# Nanobody mutations against a helix-turn-helix transcriptional regulator

The target was a helix-turn-helix transcriptional regulator: MVNIRKLKAKLVEKDISIIELANVLGIDKSTVYRKLNKSGENFTVKDVEKISKALSLTYDDINDIFFTNVVA

The starting nanobody, numbered sequentially along the chain: QVQLVETGGGLVQPGGSLRLSCTASGYSGIVLIMNWVRQAPGKGLEWLSGILVILDMIYYVDSVKGRFTISRDNAKNTLYLQMNSLQPDDTAVYFCARVEALGETLNKRQYWGQGTQVTVSS

Everything said here about structure and binding came from computational predictions, with nothing measured.

## Round 1: Asn35→Met and Tyr59→Ile

With Asn35→Met and Tyr59→Ile in the binder, predicted binding was comparable, so the starting design remained the parent sequence. In CDR1, Asn35 had only grazed the target's own Tyr59, whereas methionine reached target Val70. In CDR2, Ile59 lay against target Tyr59 as the tyrosine had. Elsewhere, binder Trp112 gained target Val71 and binder Met57 lost target Thr58, so gains and losses may have cancelled.

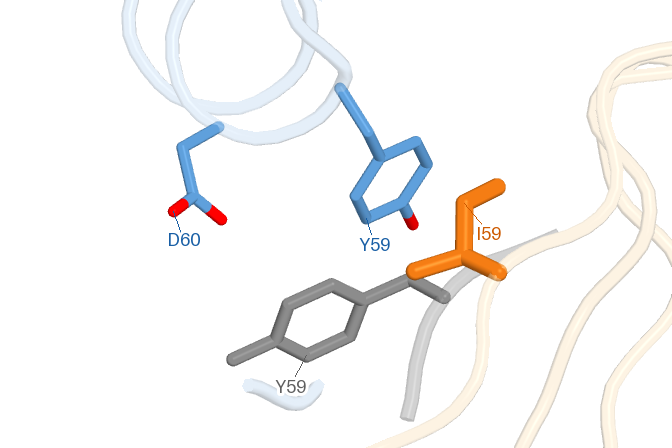
Binder Tyr59→Ile beside target Tyr59 and Asp60, with the old side chain gray, the new one orange and target residues blue. Dashes in these pictures mark polar contacts in a single prediction; the text goes by what most predictions agree on, which may be fewer bonds.

## Round 2: Ile33→Pro and Gly50→Arg

Ile33→Pro with Gly50→Arg sent predicted binding sharply downward. Ile33 in CDR1 had rested on target Phe67, and Gly50 in CDR2 had brushed target Tyr59. The variant could not be placed reliably, leaving no new contacts to interpret. Proline might have distorted the backbone, or arginine might have lacked room, but their effects could not be separated.

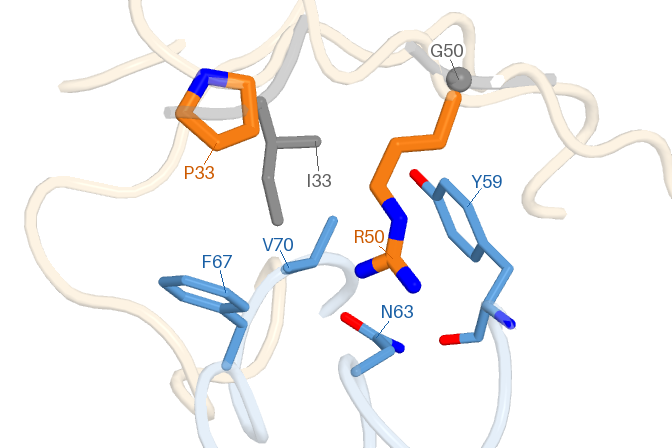
Gly50→Arg and Ile33→Pro, overlaid on the parent's pose, with target Tyr59, Asn63, Phe67 and Val70.

## Round 3: Ile51→Gly and Ile54→Val

Modelled with the target, the variant carrying Ile51→Gly and Ile54→Val appeared to be a weaker binder. Of these CDR2 residues, Ile51 had scarcely met target Tyr59, while Ile54 had sat against target Val45, Val48 and Glu49. Again, no trustworthy pose emerged. Valine may have covered that helical surface less well, or glycine may have loosened the loop's base.

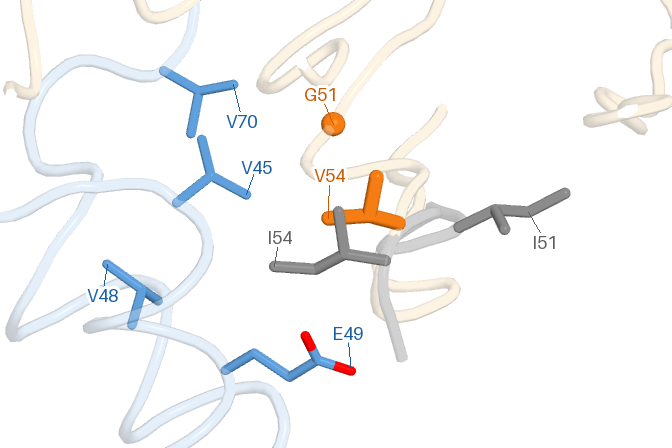
Ile54→Val and Ile51→Gly with target Val45, Val48, Glu49 and Val70.

## Round 4: Val99→Leu

According to the structural model, Val99→Leu increased binding, and it entered the parent sequence. Valine at this CDR3 position had contacted target Val70. Leucine kept that contact and also reached target Phe67, while binder Lys108 gained a hydrogen bond to the backbone of target Phe66. The extra carbon probably let one side chain span both hydrophobic residues and shield more of them from water.

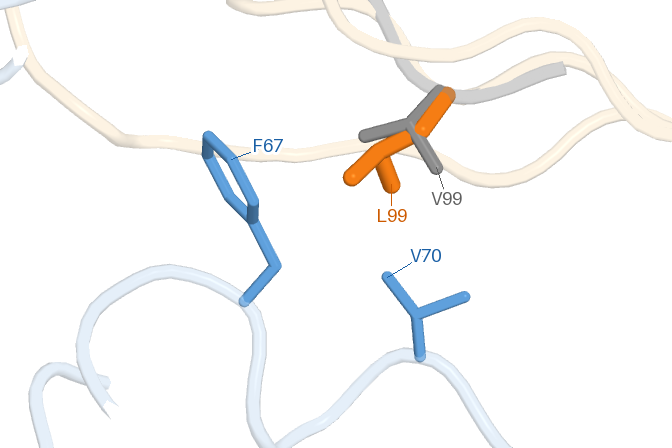
Val99→Leu with target Phe67 and Val70.

## Round 5: Tyr59→Val and Thr105→Phe

Once Tyr59→Val and Thr105→Phe were made, binding was expected to be better, and both were carried forward. Thr105 in CDR3 had only skimmed target Glu41, Phe43, Thr44 and Val45, whereas phenylalanine settled against target Asn42 and Thr44. Binder Val59 still met target Tyr59, now joined by framework Trp47, although binder Met57 lost target Thr58. A broad ring covering the target loop plausibly helped, but neither mutation was tested alone.

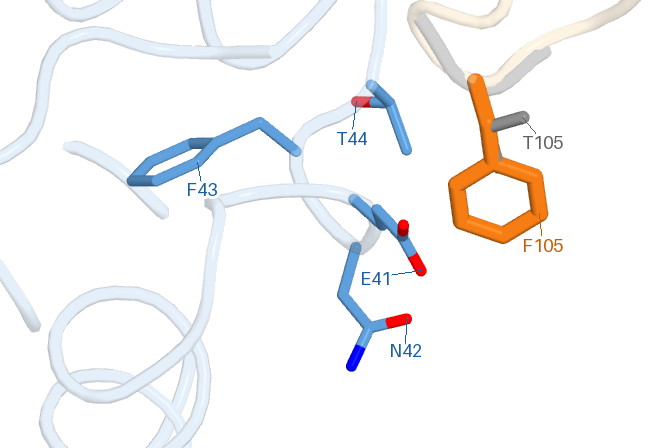
Thr105→Phe with target Glu41, Asn42, Phe43 and Thr44.

## Round 6: Asn35→Phe

Asn35→Phe moved predicted binding in neither direction and was not kept. The asparagine had made glancing contact with target Tyr59 and Asn69. Phenylalanine leaned on target Val70, but binder Met57 lost target Ile62. As with the earlier methionine, reaching that valine from this position seemed to offer no net benefit.

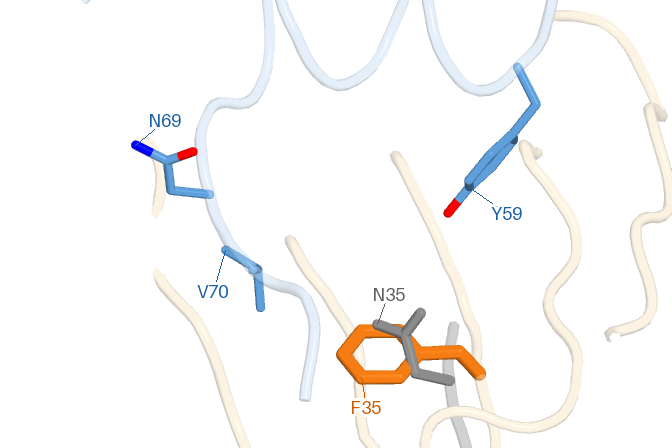
Asn35→Phe with target Tyr59, Asn69 and Val70.

## Round 7: Leu32→Ile

The Leu32→Ile variant looked like a weaker binder in the modelled complex. Leu32 in CDR1 had bridged target Val45 and Phe67, but isoleucine held only the latter, and binder Leu52 also slipped off target Phe67. These isomers are similarly hydrophobic, so shape was the likely cause: isoleucine branches next to the backbone, while leucine carries its fork farther out.

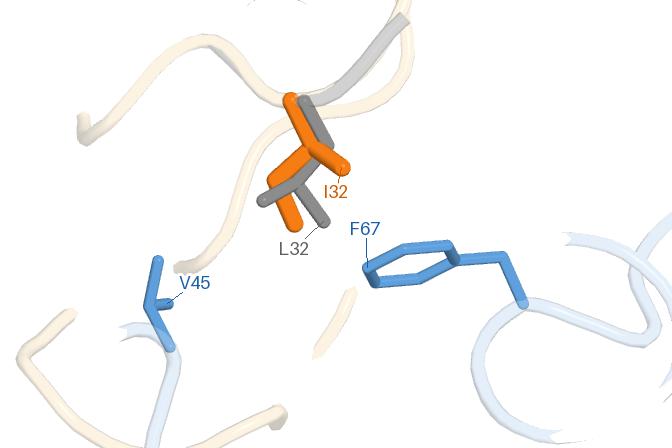
Leu32→Ile with target Val45 and Phe67.

## Round 8: Leu52→Glu

The model indicated that Leu52→Glu decreased binding. Leu52 in CDR2 had nestled among target Tyr59, Ile62 and Phe67. The variant adopted a different pose, in which glutamate touched target Ile18 and hydrogen-bonded to its backbone. Burying a charge in a hydrophobic patch is costly, which may explain why the original arrangement was lost.

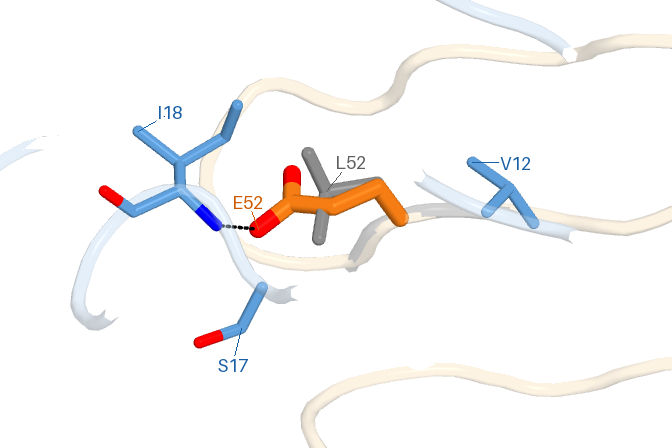
Leu52→Glu with target Val12, Ser17 and Ile18, the parent binder overlaid on the variant's pose.

## Round 9: Glu104→Gln

With Glu104→Gln, binding was predicted to be comparable, and the parent sequence kept its glutamate. Either residue at this CDR3 position formed a backbone-to-backbone hydrogen bond with target Val45. That bond did not involve the side chain, which was presumably why removing the charge mattered little.

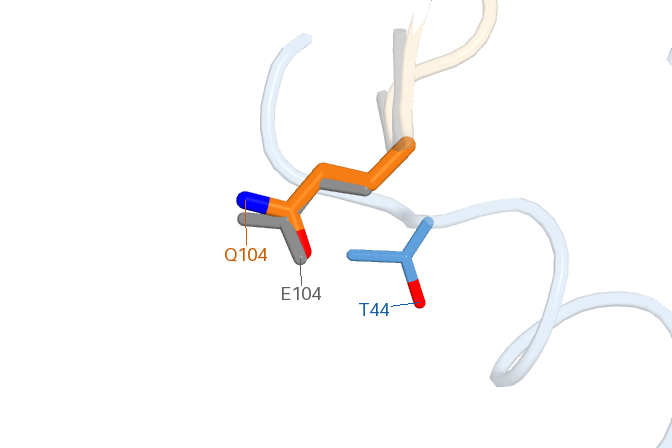
Glu104→Gln beside target Thr44.

## Round 10: Leu32→Val and Phe105→Ile

For Leu32→Val with Phe105→Ile, the direction of predicted binding was downward. Valine, like isoleucine before it, kept target Phe67 but lost target Val45, and binder Leu52 again lost target Phe67. Ile105 left target Asn42 and Thr44 for target Val2, Phe43, Val45, Val48, Phe66 and Phe67, forming a backbone hydrogen bond with that Phe43.

CDR3 appeared to have slid by one residue: the backbone bond to target Val45 passed from binder Glu104 to Gly103, and binder Leu106 lost target Phe43. Either mutation could have caused the decline.

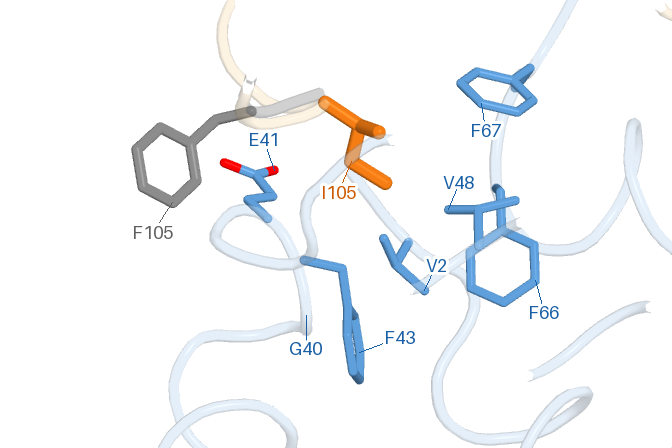
Phe105→Ile with target residues including Val2, Phe43, Val48, Phe66 and Phe67.

## Round 11: Leu106→Phe

In its modelled complex, the Leu106→Phe variant seemed a far weaker binder. Leu106 in CDR3 had filled a pocket formed by target Phe43, Thr44, Val45, Val48 and Phe66. Phenylalanine instead lay against target Glu41, while binder Ile54 lost target Val48 and binder Met57 lost target Ile62. The rigid ring apparently suited the pocket poorly, with effects reaching CDR2.

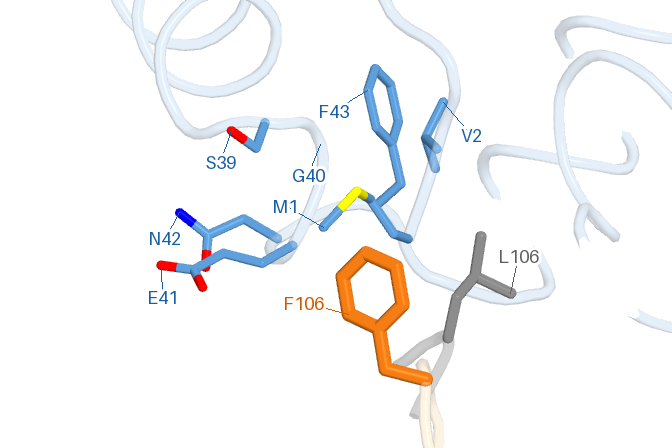
Leu106→Phe with target Met1, Val2 and Ser39 through Phe43.

## Round 12: Lys108→Leu

By the structural prediction, Lys108→Leu increased binding, and it joined the parent sequence. Lysine in CDR3 had lain against target Phe67 and hydrogen-bonded to the backbone of target Phe66; leucine kept only the Phe67 contact. Binder Trp47, Met57 and Leu106 also lost target Val71, Ile62 and Thr44, respectively, so the contacts did not explain the gain. Perhaps leucine covered the ring without the cost of partly burying a charge.

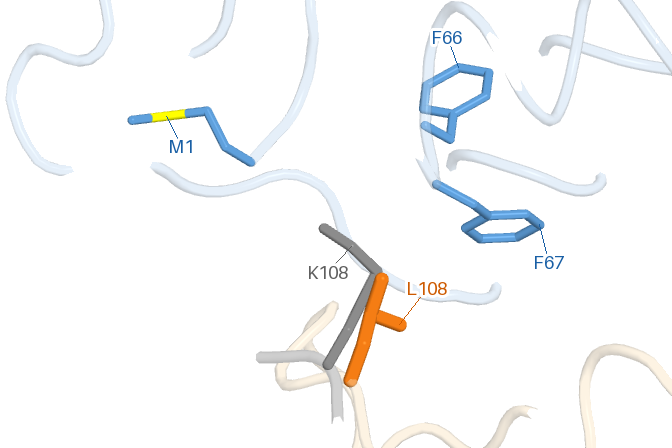
Lys108→Leu with target Met1, Phe66 and Phe67.

## Round 13: Leu32→Asn

With Leu32→Asn in place, binding was expected to be far poorer. Leucine's bridge between target Val45 and Phe67 vanished, and asparagine found no stable partner. Binder Ile30 lost target Val45 and binder Trp47 lost target Ala72, though binder Leu106 regained target Thr44. A polar amide seemed even less suited to this greasy surface than the β-branched replacements.

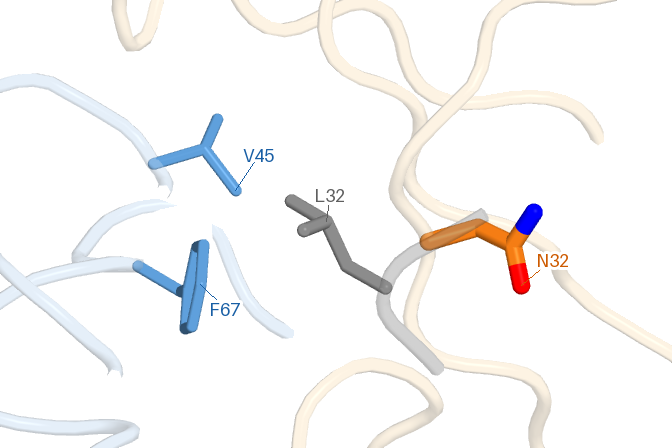
Leu32→Asn with target Val45 and Phe67.

## Round 14: Ile33→Gly

Ile33→Gly shifted predicted binding downward. Isoleucine had covered part of target Phe67, whereas glycine merely brushed target Ala72. Binder Asn35 gained target Val71 and a hydrogen bond to the target's Ala72 backbone, and binder Leu55 replaced Ile54 against target Glu49. Binder Trp47 lost target Ala72, and binder Leu106 lost target Phe66. The reshuffling apparently could not make up for the missing side chain.

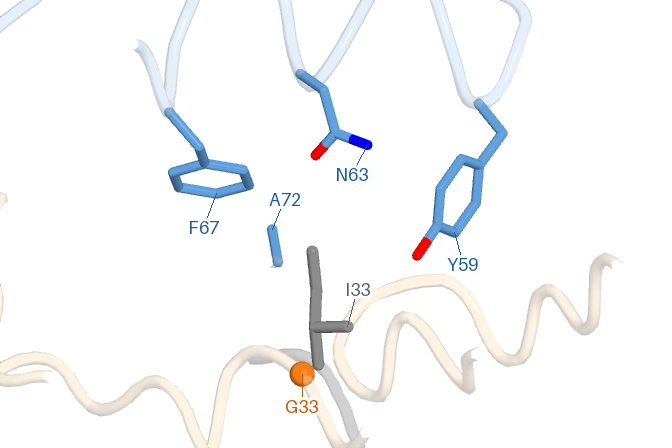
Ile33→Gly with target Tyr59, Asn63, Phe67 and Ala72.

## Round 15: Leu55→Phe and Leu106→Phe

The variant with Leu55→Phe and Leu106→Phe was modelled as a much weaker binder. Position 55 in CDR2 moved from target Lys53 to target Val48, Ser52, Ile62, Phe66 and Phe67. Binder Phe106 kept leucine's partners, target Val45, Val48 and Phe66, and added target Val2, Phe67 and a backbone hydrogen bond with target Phe43.

Binder Asp56 even formed a salt bridge with target Lys53. However, binder Leu52 ceded target Ile62 to binder Met57, and binder Ile54 lost target Val48 and Glu49. The rings may have displaced better-fitting neighbours, and Leu106→Phe had already been costly alone.

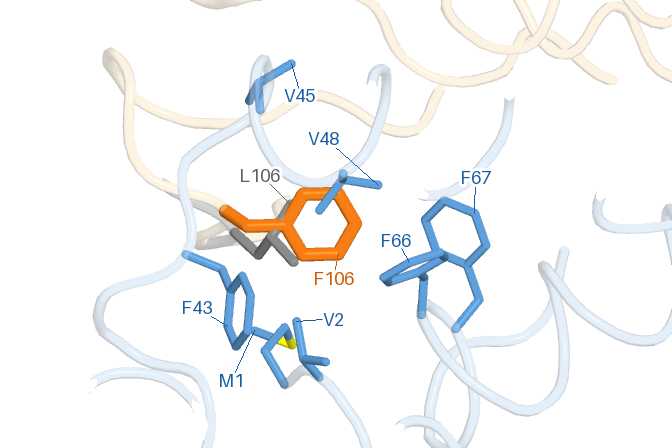
Leu106→Phe with target residues including Val2, Phe43, Val45, Val48, Phe66 and Phe67.

## Round 16: Leu106→Tyr

According to the model, Leu106→Tyr greatly decreased binding. Tyrosine kept target Val48 and Phe66, added target Met1, Val2 and Phe67, and hydrogen-bonded to the target's Phe66 backbone. It lost target Val45, and binder Phe105 lost target Asn42. Those losses hardly accounted for so large a drop, but the phenylalanine variants also suggested that rings fitted badly here.

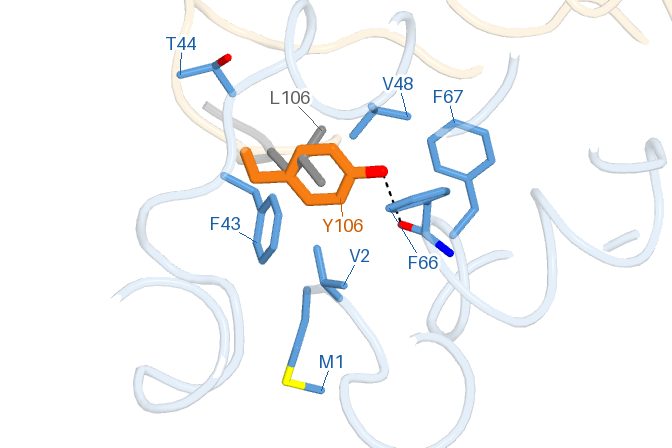
Leu106→Tyr with target residues including Met1, Val2, Val48, Phe66 and Phe67.

## Round 17: Leu52→Ile and Phe105→Leu

After Leu52→Ile and Phe105→Leu, binding was predicted to be poorer. Binder Ile52 retained target Tyr59 and Ile62, while binder Leu105 kept target Asn42 but lost target Thr44. Binder Leu106 also lost target Phe66, although binder Leu55 gained target Glu49 and Ser52 and binder Met57 regained target Ile62. Thinner coverage of the target loop was one possible cause, but altered branching at position 52 could have contributed.

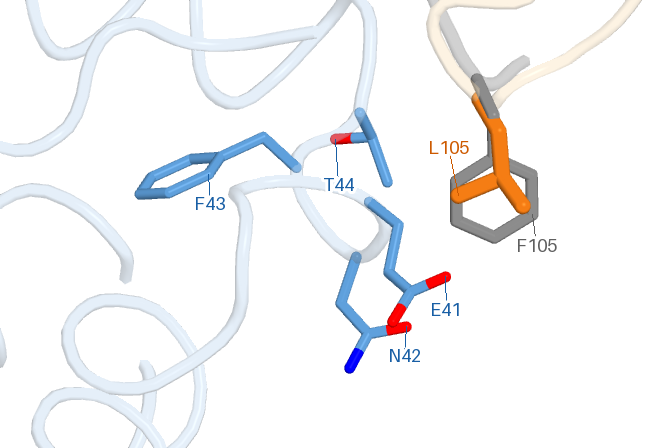
Phe105→Leu with target Glu41, Asn42, Phe43 and Thr44.

## Round 18: Val59→Met

Val59→Met left predicted binding about level, and valine stayed. Both side chains rested on target Tyr59. Binder Leu106 regained target Thr44 and a backbone hydrogen bond with target Phe43, without evident benefit. Tyrosine, isoleucine, valine and methionine had all reached the same target ring, suggesting a tolerant position.

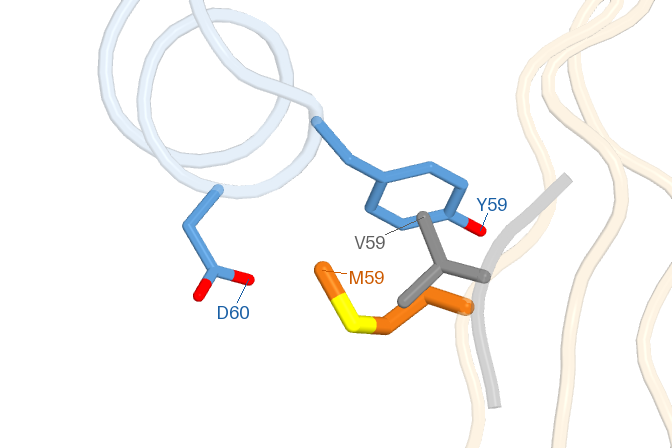
Binder Val59→Met with target Tyr59 and Asp60.

## Tyr59→Val, Val99→Leu, Thr105→Phe and Lys108→Leu together

The best design was the parent sequence from round 12, carrying these four mutations. It was predicted to bind far better than the start, with a confidently modelled interface.

Its sequence: QVQLVETGGGLVQPGGSLRLSCTASGYSGIVLIMNWVRQAPGKGLEWLSGILVILDMIVYVDSVKGRFTISRDNAKNTLYLQMNSLQPDDTAVYFCARLEALGEFLNLRQYWGQGTQVTVSS

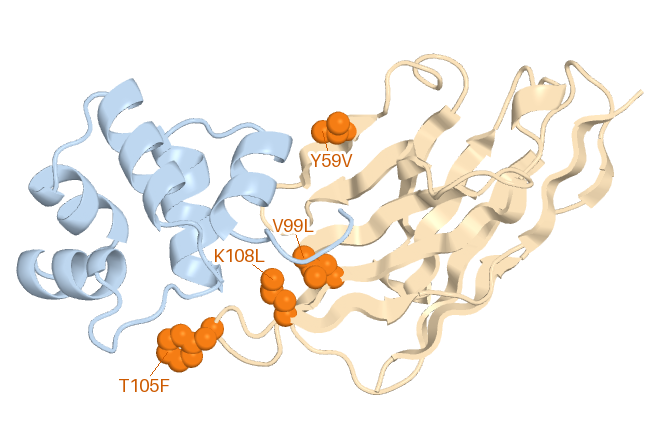
The whole final complex, target pale blue and binder pale orange, with side chains that differ from the start as orange spheres.

Overall, the predictions favored aliphatic side chains fitted to the target's hydrophobic surface around Val45, Val48, Phe66 and Phe67. The clearest preferences were for binder Leu106 in the pocket and binder Leu32 bridging target Val45 and Phe67. Binder Ile33, Leu99 and Leu108 surrounded that same phenylalanine, while binder Leu52 covered target Tyr59 and Ile62. Support for binder Phe105 over the target loop and binder Ile54 along the helix was less direct, coming from paired mutations. Binder positions 35, 59 and 104 tolerated the replacements tried, the last hydrogen-bonding through its backbone.

On the binder, the predictions disfavored aromatic rings at 106, β-branched or polar residues at 32, a negative charge at 52 and loss of the side chain at 33. At these positions, the fit of the side chain appeared to matter more than extra contacts or hydrogen bonds.